The target is a bacterial protein containing a DUF4160 domain, and the chain used here may be only part of the full protein.

Target sequence: MPFELKIPPPWRSQGWKVKVRDRERVEPPHVTILHKTTAWRLELRGGEFLDREPDPGRVPHQVIDWVRQNIEVFRSNWDRMYPENPLASRRPDCEDDESQEK

The binder is a nanobody of 126 residues, with this starting sequence: QVQLVESGGGSVQAGGSLRLSCAASGNTSDINMLGWFRQAPGKEREGVAALNTLLGTTYYADSVKGRFTVSLDNAKNTVYLQMNSLKPEDTALYYCAALDYLAPDGWPRPELYEYWGQGTQVTVSA

Co-folded model of the target and the binder:
Amino acid sequence: MPFELKIPPPWRSQGWKVKVRDRERVEPPHVTILHKTTAWRLELRGGEFLDREPDPGRVPHQVIDWVRQNIEVFRSNWDRMYPENPLASRRPDCEDDESQEK
Amino acid sequence: QVQLVESGGGSVQAGGSLRLSCAASGNTSDINMLGWFRQAPGKEREGVAALNTLLGTTYYADSVKGRFTVSLDNAKNTVYLQMNSLKPEDTALYYCAALDYLAPDGWPRPELYEYWGQGTQVTVSA
């Protein structure tokens, strides 16, 4: 099940949503900002957008700020939803060799 | 919908203590912020303390830091405000409030909160 946190007014009533989607197992840890059919991915380690397209400038700065201010909630839920790809699994090279053999 | 009921108000001497309780009922699983507010006669309602129910993070007004503690009992859906070292300036009607989203900076701003209790009076005499 995806994790969704309600965005503050007025953006909630304008159709803005924020989710940790449940089918992102192989992706870098991220939260998804949604508006209508458009989606932006904000990575959870540094709080930066993963993609140039769609343009992150289309996201209201207040929504971006709110996501960043609450990033620990999304990090915690990513780790809960993706126990095989948690934030801590981005390991130095010496640890990744073990994961590939299994 | 969420219902909030405060209790524990009363009169105390300066330097005394009170513990306020706020019992939440209804759709409490969606509550992300719980806040305590107060309003003295002739003044605007102001934020006192808040709690992020997802991370356990707490926020306090500078005027109450070190004296007041907010806590949550999840099993009872009850938030508490422990008020120590009370001063006459703490005299006010105290409100419990709740939000179904996380406040943008975590601070208890009255205009953001959707659900409110009826208030409980705290009176601190010199």
């Amino acid at each position: 099940m995806p994790f969704e946190l309600k965005i503050p007014p007025p953006w909630r009533s304008q159709g803005w949503k924020v989710k940790v989607r449940d089918r992102e197992r192989v992706e870098p840890p991220h939260v998804t900002i949604l508006h209508k059919t458009t989606a932006w991915r904000l990575e959870l380690r540094g709080g930066e957008f993963l993609d140039r397209e769609p343009d992150p400038g289309r996201v209201p700065h207040q929504v971006i700020d709110w996501v960043r201010q609450n990033i620990e909630v999304f990090r915690s839920n990513w780790d809960r939803m993706y126990p095989e790809n948690p934030l801590a699994s981005r390991r130095p090279d010496c640890e990744d060799d073990e994961s590939q053999e299994k | 919908q969420v219902q909030l009921v405060e209790s524990g108000g009363g009169s105390v001497q300066a330097g005394g203590s009170l513990r306020l309780s706020c019992a939440a009922s209804g759709n409490t699983s969606d509550i992300n912020m719980l806040g305590w507010f107060r309003q003295a006669p002739g003044k605007e309602r102001e934020g006192v303390a808040a709690l992020n129910t997802l991370l356990g993070t707490t926020y306090y007004a500078d005027s109450v830091k070190g004296r007041f503690t907010v806590s949550l009992d999840n099993a009872k859906n009850t938030v508490y405000l422990q008020m120590n070292s009370l001063k006459p300036e703490d005299t006010a009607l105290y409100y419990c409030a709740a939000l179904d989203y996380l406040a943008p900076d975590g601070w208890p701003r009255p205009e953001l909160y959707e659900y409110w209790g009826q208030g409980t009076q705290v009176t601190v005499s010199a």

The site joins two stretches of the target. One runs from Phe3 to Arg12 and includes Leu5, Lys6, Pro8 and Pro9. The other is helical and presents Trp66, Gln69, Asn70, Glu72 and Val73.

At the outset, the binder's CDR2 loop rests Leu54 on target Val73, and Leu55 on Glu72 and Val73. Its CDR3 loop meets the site through Asp100, Tyr101 and Leu102. Numbering is sequential along each chain and follows no antibody scheme. Every structure and binding effect here is computed, not measured. All substitutions are in the binder, and each mutant is compared with the parent, the best design so far.

## Mutant 1: D100E, Y101L, P104H

Problem: How do D100E, Y101L and P104H together change affinity for the target?

Solution: They are predicted to lower it sharply. In the parent, Asp100 forms salt bridges with target Lys6 and Arg12, Tyr101 lies against Lys6, Pro8 and Pro9, and Pro104 grazes Pro8, Trp66 and Gln69. The mutant cannot be placed reliably on the target. A longer acid, a lost aromatic ring or a replaced proline could each be responsible, and the parent stays.

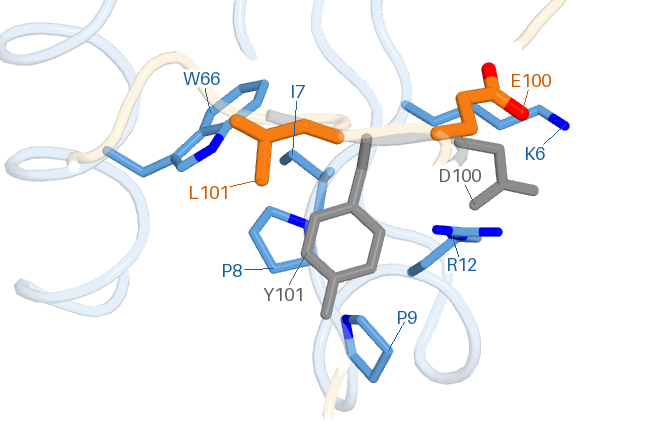
D100E and Y101L are laid onto the parent's pose near target Lys6, Pro8, Pro9 and Arg12, with old side chains gray, new ones orange and target residues blue. Only one of the repeated predictions is pictured each time, with dashes for its possible hydrogen bonds; the text counts only contacts that most of the models share.

## Mutant 2: L102F, D105W

Problem: Consider L102F with D105W. Does the pair raise, lower, or preserve binding?

Solution: It greatly lowers predicted binding and is dropped. Leu102 sits against target Leu5 and Asn70 and makes a backbone hydrogen bond with Trp66, while Asp105 only brushes Gln69. With both enlarged, no convincing complex emerges. Crowding is plausible, though we cannot say at which position.

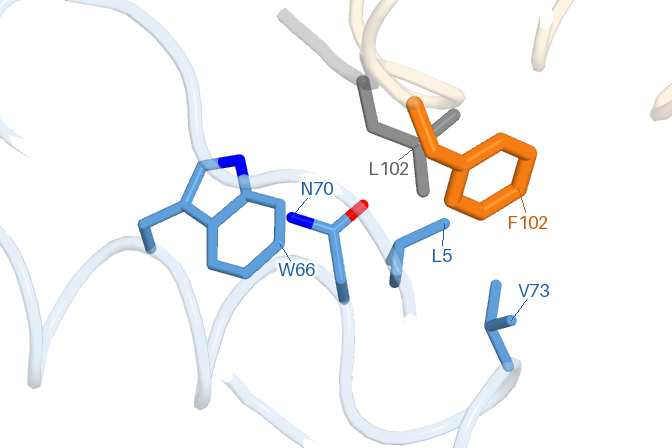
L102F is shown among target Leu5, Trp66, Asn70 and Val73.

## Mutant 3: D105G

Problem: Does D105G impair binding to the target?

Solution: No, it is predicted to improve binding. Where Asp105 hardly reaches target Gln69, Gly105 makes a backbone hydrogen bond with it. Glycine has no side chain and allows unusual backbone angles, which may let the loop settle closer to the helix. This mutant becomes the parent.

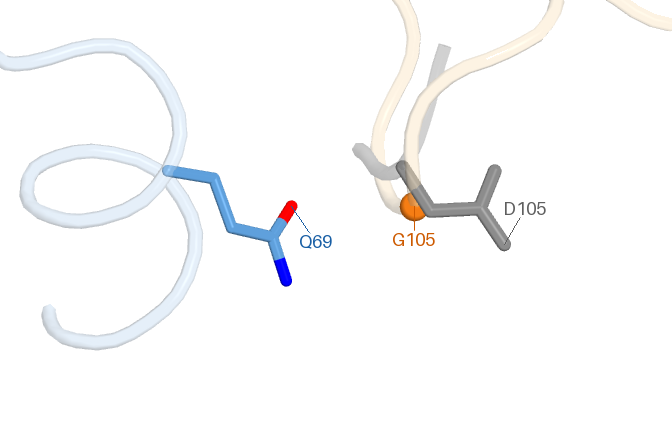
D105G appears beside target Gln69.

## Mutant 4: N52Y, Y101F, P104A

Problem: What do N52Y, Y101F and P104A do to affinity?

Solution: Computed affinity falls steeply, so the parent stands. There, Asn52 skims target Val73, Tyr101 covers Lys6, Pro8 and Pro9, and Pro104 now rests on Pro8 and Trp66. The mutant, whose placement is uncertain, adds bulk to CDR2, removes a hydroxyl and loosens the CDR3 backbone. These effects cannot be separated.

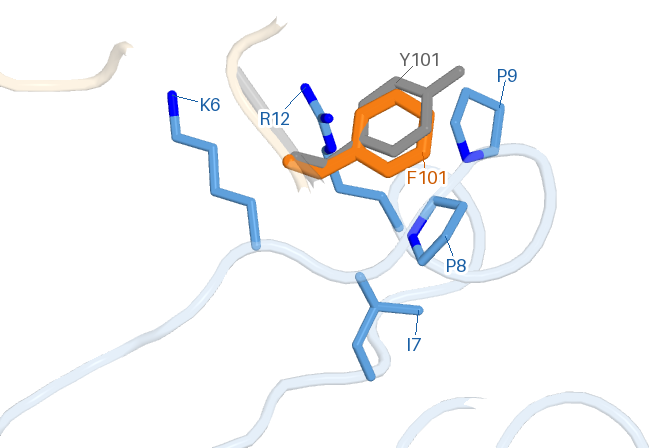
Y101F is overlaid on the parent's pose by target Lys6, Pro8, Pro9 and Arg12.

## Mutant 5: D100E, L102H, G105R

Problem: Take D100E, L102H and G105R. Is binding raised, lowered, or preserved?

Solution: It is much lower in the prediction, and none is kept. The substitutions alter the residues that pair with target Lys6 and Arg12, contact Leu5 and Asn70, and hydrogen-bond to Gln69. No dependable binding mode remains. Polar histidine may suit the greasy Leu5 poorly, but it is only one suspect.

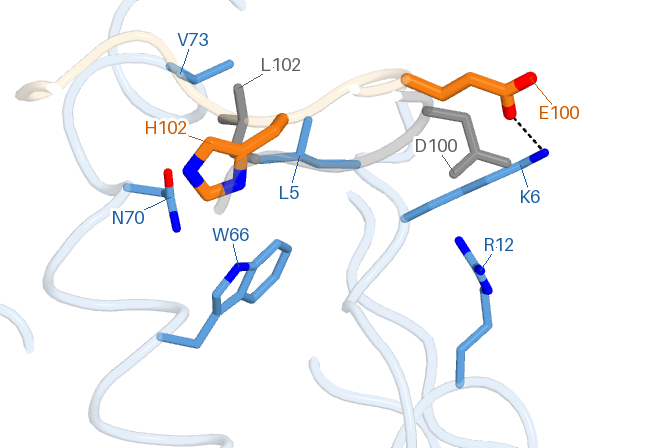
L102H and D100E are shown with target Leu5, Lys6, Arg12, Trp66 and Asn70.

## Mutant 6: N32M, L55Y, L102V

Problem: Do N32M, L55Y and L102V impair binding?

Solution: Yes, predicted binding is severely impaired, and the parent is retained. Its Asn32 lightly touches target Leu5, Leu55 leans on Glu72 and Val73, and Leu102 spans Leu5 and Asn70. Valine may be too short for that span, or tyrosine too large beside the helix, but the mutant gives no trustworthy structure to check.

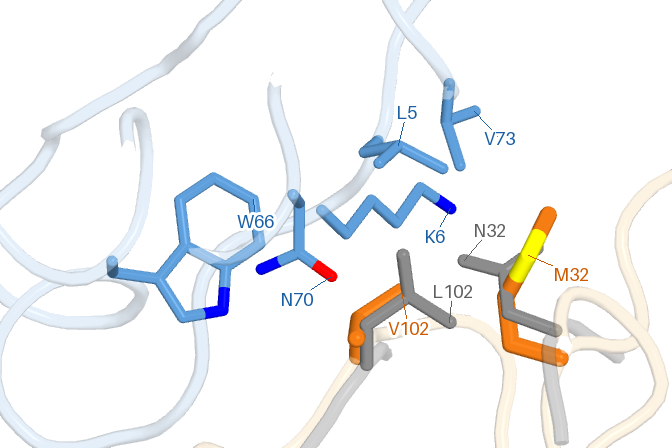
L102V and N32M appear near target Leu5, Lys6, Trp66 and Asn70.

## Mutant 7: L55Y, L102I, G106V

Problem: How does affinity respond to L55Y, L102I and G106V?

Solution: It is expected to drop far below that of the parent, which stays. The same two leucines change, along with Gly106, which grazes target Gln69, and the complex is again poorly defined. Isoleucine matches leucine in size but branches nearer the backbone, so shape could matter at position 102, although either accompanying substitution could explain the loss.

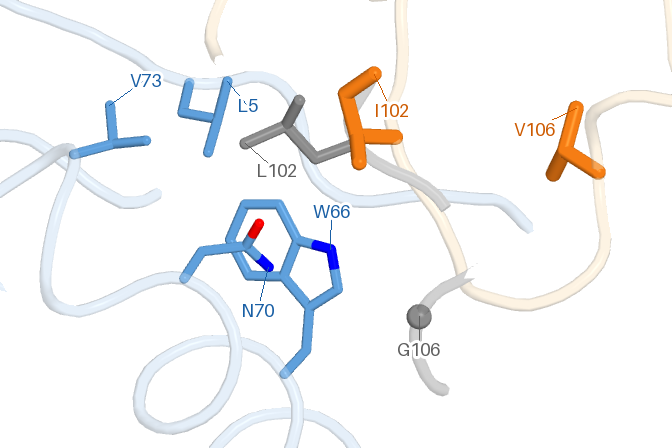
L102I and G106V are drawn with target Leu5, Trp66, Asn70 and Val73.

## Mutant 8: D100E

Problem: Consider D100E alone. Does it raise, lower, or preserve binding?

Solution: It lowers modelled binding drastically and is discarded. Asp100 lies against target Lys6 and pairs with both Lys6 and Arg12. Glutamate keeps the charge and adds just one methylene, yet the binder no longer finds a clear position. The salt bridges apparently depend on reach as well as charge. This substitution could by itself account for mutants 1 and 5.

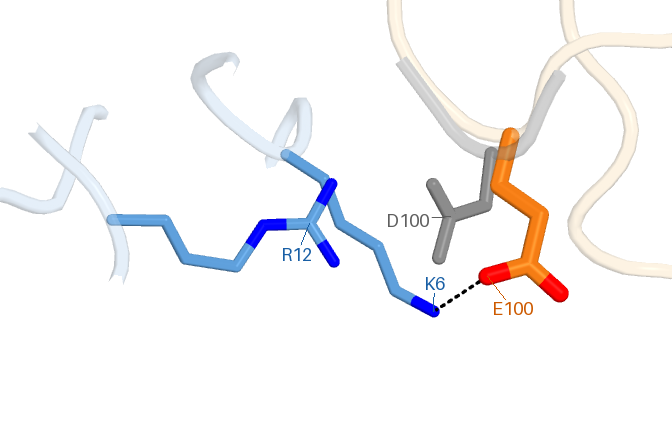
D100E is shown with target Lys6 and Arg12.

## Mutant 9: P104F

Problem: Does P104F weaken binding to the target?

Solution: Yes, by a wide predicted margin, so proline stays. Pro104 nestles against target Pro8 and Trp66, whereas the phenylalanine mutant has no reliable placement. Both side chains are hydrophobic, which suggests that proline's compactness or its restraint of the backbone is what counts.

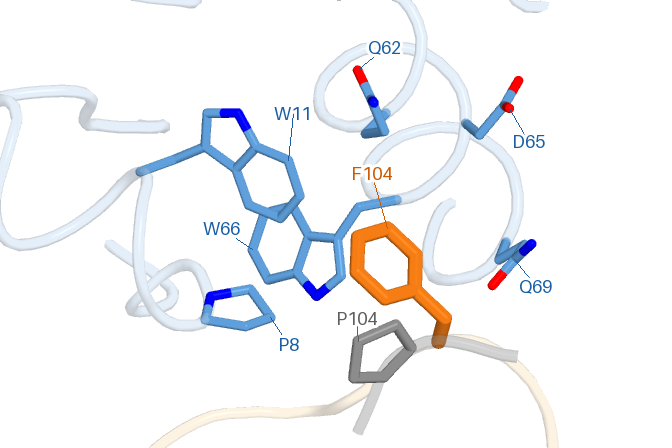
P104F appears with target residues including Pro8, Trp11, Trp66 and Gln69.

## Mutant 10: N52Y, G105Q

Problem: How do N52Y and G105Q change affinity?

Solution: They are predicted to reduce it heavily, and neither is carried forward. The parent's Asn52 scarcely meets target Val73, and Gly105 hydrogen-bonds to Gln69. The mutant's contacts cannot be established. Restoring a side chain at position 105 may undo glycine's benefit, but the tyrosine could equally be at fault.

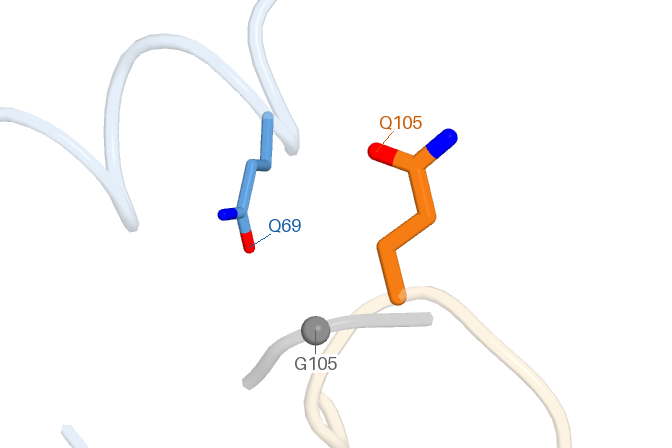
G105Q is laid onto the parent's pose beside target Gln69.

## Mutant 11: N52F, Y101F, L102F

Problem: Take N52F, Y101F and L102F. Do they raise, lower, or preserve binding?

Solution: They lower computed binding greatly, leaving the parent in place. Phenylalanines replace residues that face target Val73, the Lys6 to Pro9 loop, and Leu5 and Asn70, and no credible complex results. Added hydrophobicity seems no guarantee of fit. L102F also occurs in mutant 2, but neither case isolates it.

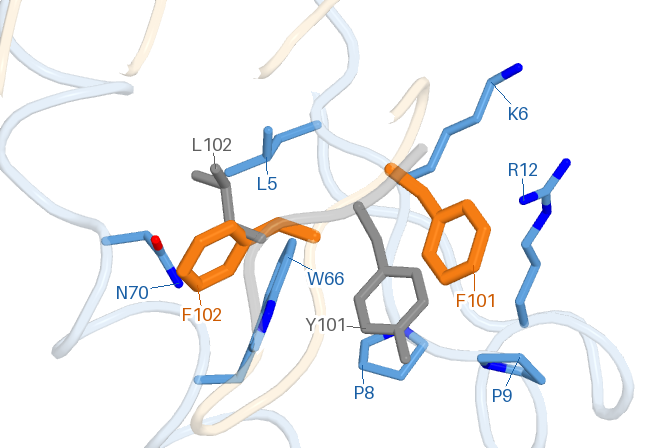
L102F and Y101F are shown near target Leu5, Lys6, Pro8, Pro9, Trp66 and Asn70.

## Mutant 12: D100L

Problem: Does D100L impair binding?

Solution: Yes, the predicted loss is large, and aspartate is kept. Leucine branches much as aspartate does, but it cannot form salt bridges with target Lys6 and Arg12, and the model fails to seat the binder with any certainty. Together with D100E, this suggests that the position needs both negative charge and a short side chain.

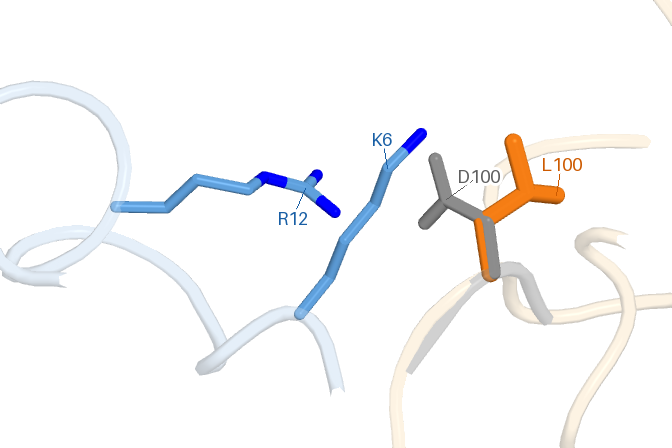
D100L is drawn beside target Lys6 and Arg12.

## Mutant 13: P104R

Problem: What does P104R do to affinity?

Solution: It is expected to lower it sharply, so the parent is unchanged. A long, charged chain replaces the small ring lying on target Pro8 and Trp66. Arginine can stack on tryptophan, but no well-defined complex appears here. As with phenylalanine, excess size or lost rigidity is a reasonable inference.

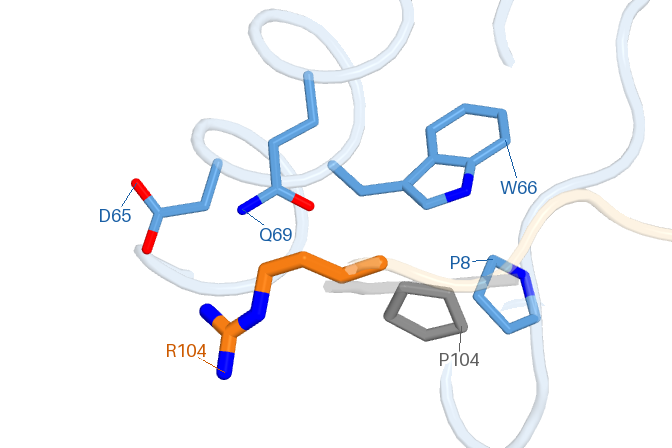
P104R appears among target Pro8, Asp65, Trp66 and Gln69.

## Mutant 14: M33Q, P108F

Problem: Consider M33Q with P108F. Is binding raised, lowered, or preserved?

Solution: Predicted binding is raised. Neither position holds a steady contact with the target, before or after. Elsewhere, binder Pro104 leaves target Pro8 and gains Gln69 and Asn70, while Gly105 loses its hydrogen bond to Gln69, so that bond appears dispensable. One or both substitutions may reshape CDR3 indirectly. They join D105G in the new parent.

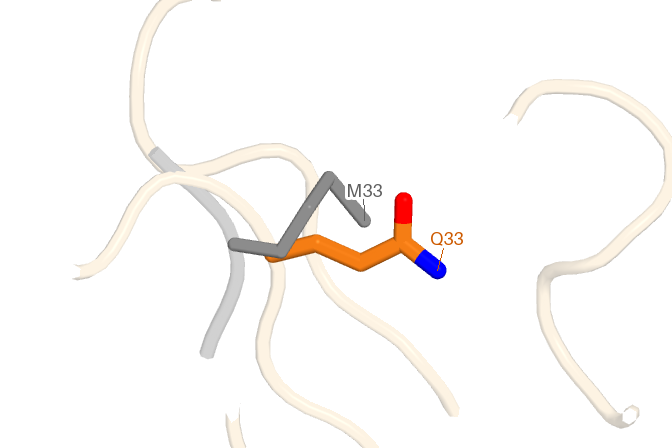
M33Q is shown with no target residue near enough to draw.

## Mutant 15: P104V

Problem: Does P104V impair binding of this parent?

Solution: Yes, modelled binding is far weaker, and proline remains. Pro104 rests on target Gln69 and Asn70, while Val104 rests on Trp66 and Gln69. That exchange hardly explains so large a loss. Since compact valine fares poorly too, the backbone constraint of proline is a likelier common explanation than size.

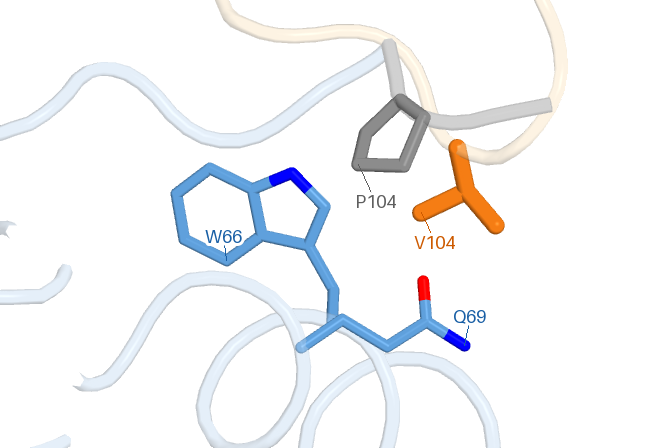
P104V appears by target Trp66 and Gln69, with the parent laid onto the mutant's pose.

## Mutant 16: N32I, G106E, E114D

Problem: How do N32I, G106E and E114D change affinity?

Solution: They are predicted to raise it, and all are kept. Ile32, like Asn32 before it, only brushes target Leu5, and positions 106 and 114 make no lasting target contact in either design. The contacts do not explain the gain, and no single substitution can take the credit.

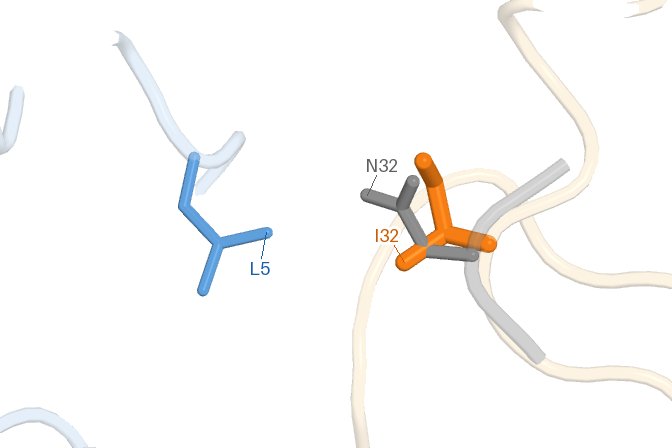
N32I appears near target Leu5, with the parent laid onto the mutant's pose.

## What the target wants

Mutant 16 is the best design overall, with predicted binding far better than at the start. It carries N32I, M33Q, D105G, G106E, P108F and E114D.

Final sequence: QVQLVESGGGSVQAGGSLRLSCAASGNTSDIIQLGWFRQAPGKEREGVAALNTLLGTTYYADSVKGRFTVSLDNAKNTVYLQMNSLKPEDTALYYCAALDYLAPGEWFRPELYDYWGQGTQVTVSA

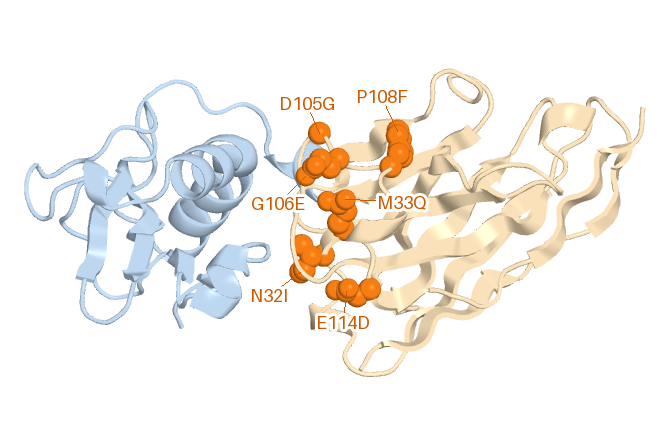
The final complex shows the target in pale blue and the binder in pale orange, with side chains that differ from the start as orange spheres.

In this confidently modelled complex, the binder's main contacts all come from residues it has at the start. The predictions favor a short acid, Asp100, against target Lys6 and Arg12, with binder Asp30 also pairing with Lys6. They favor proline at position 104, beside target Gln69 and Asn70. Single substitutions support the preferences at both 100 and 104.

They also favor keeping the binder's aromatic Tyr101 over target Lys6, Pro8 and Pro9, its Leu102 against Leu5 and Asn70 with a backbone hydrogen bond to Trp66, and its hydrophobic Leu54 and Leu55 around Val73. The evidence here is weaker, since Leu54 is never varied and the others change only in combinations.

The changes to avoid, by these predictions, are lengthening or neutralizing Asp100, replacing Pro104 and, less certainly, adding bulk at positions 52, 55, 102 or 105. The computed gains come from glycine at position 105 and from substitutions around an unchanged core of contact residues.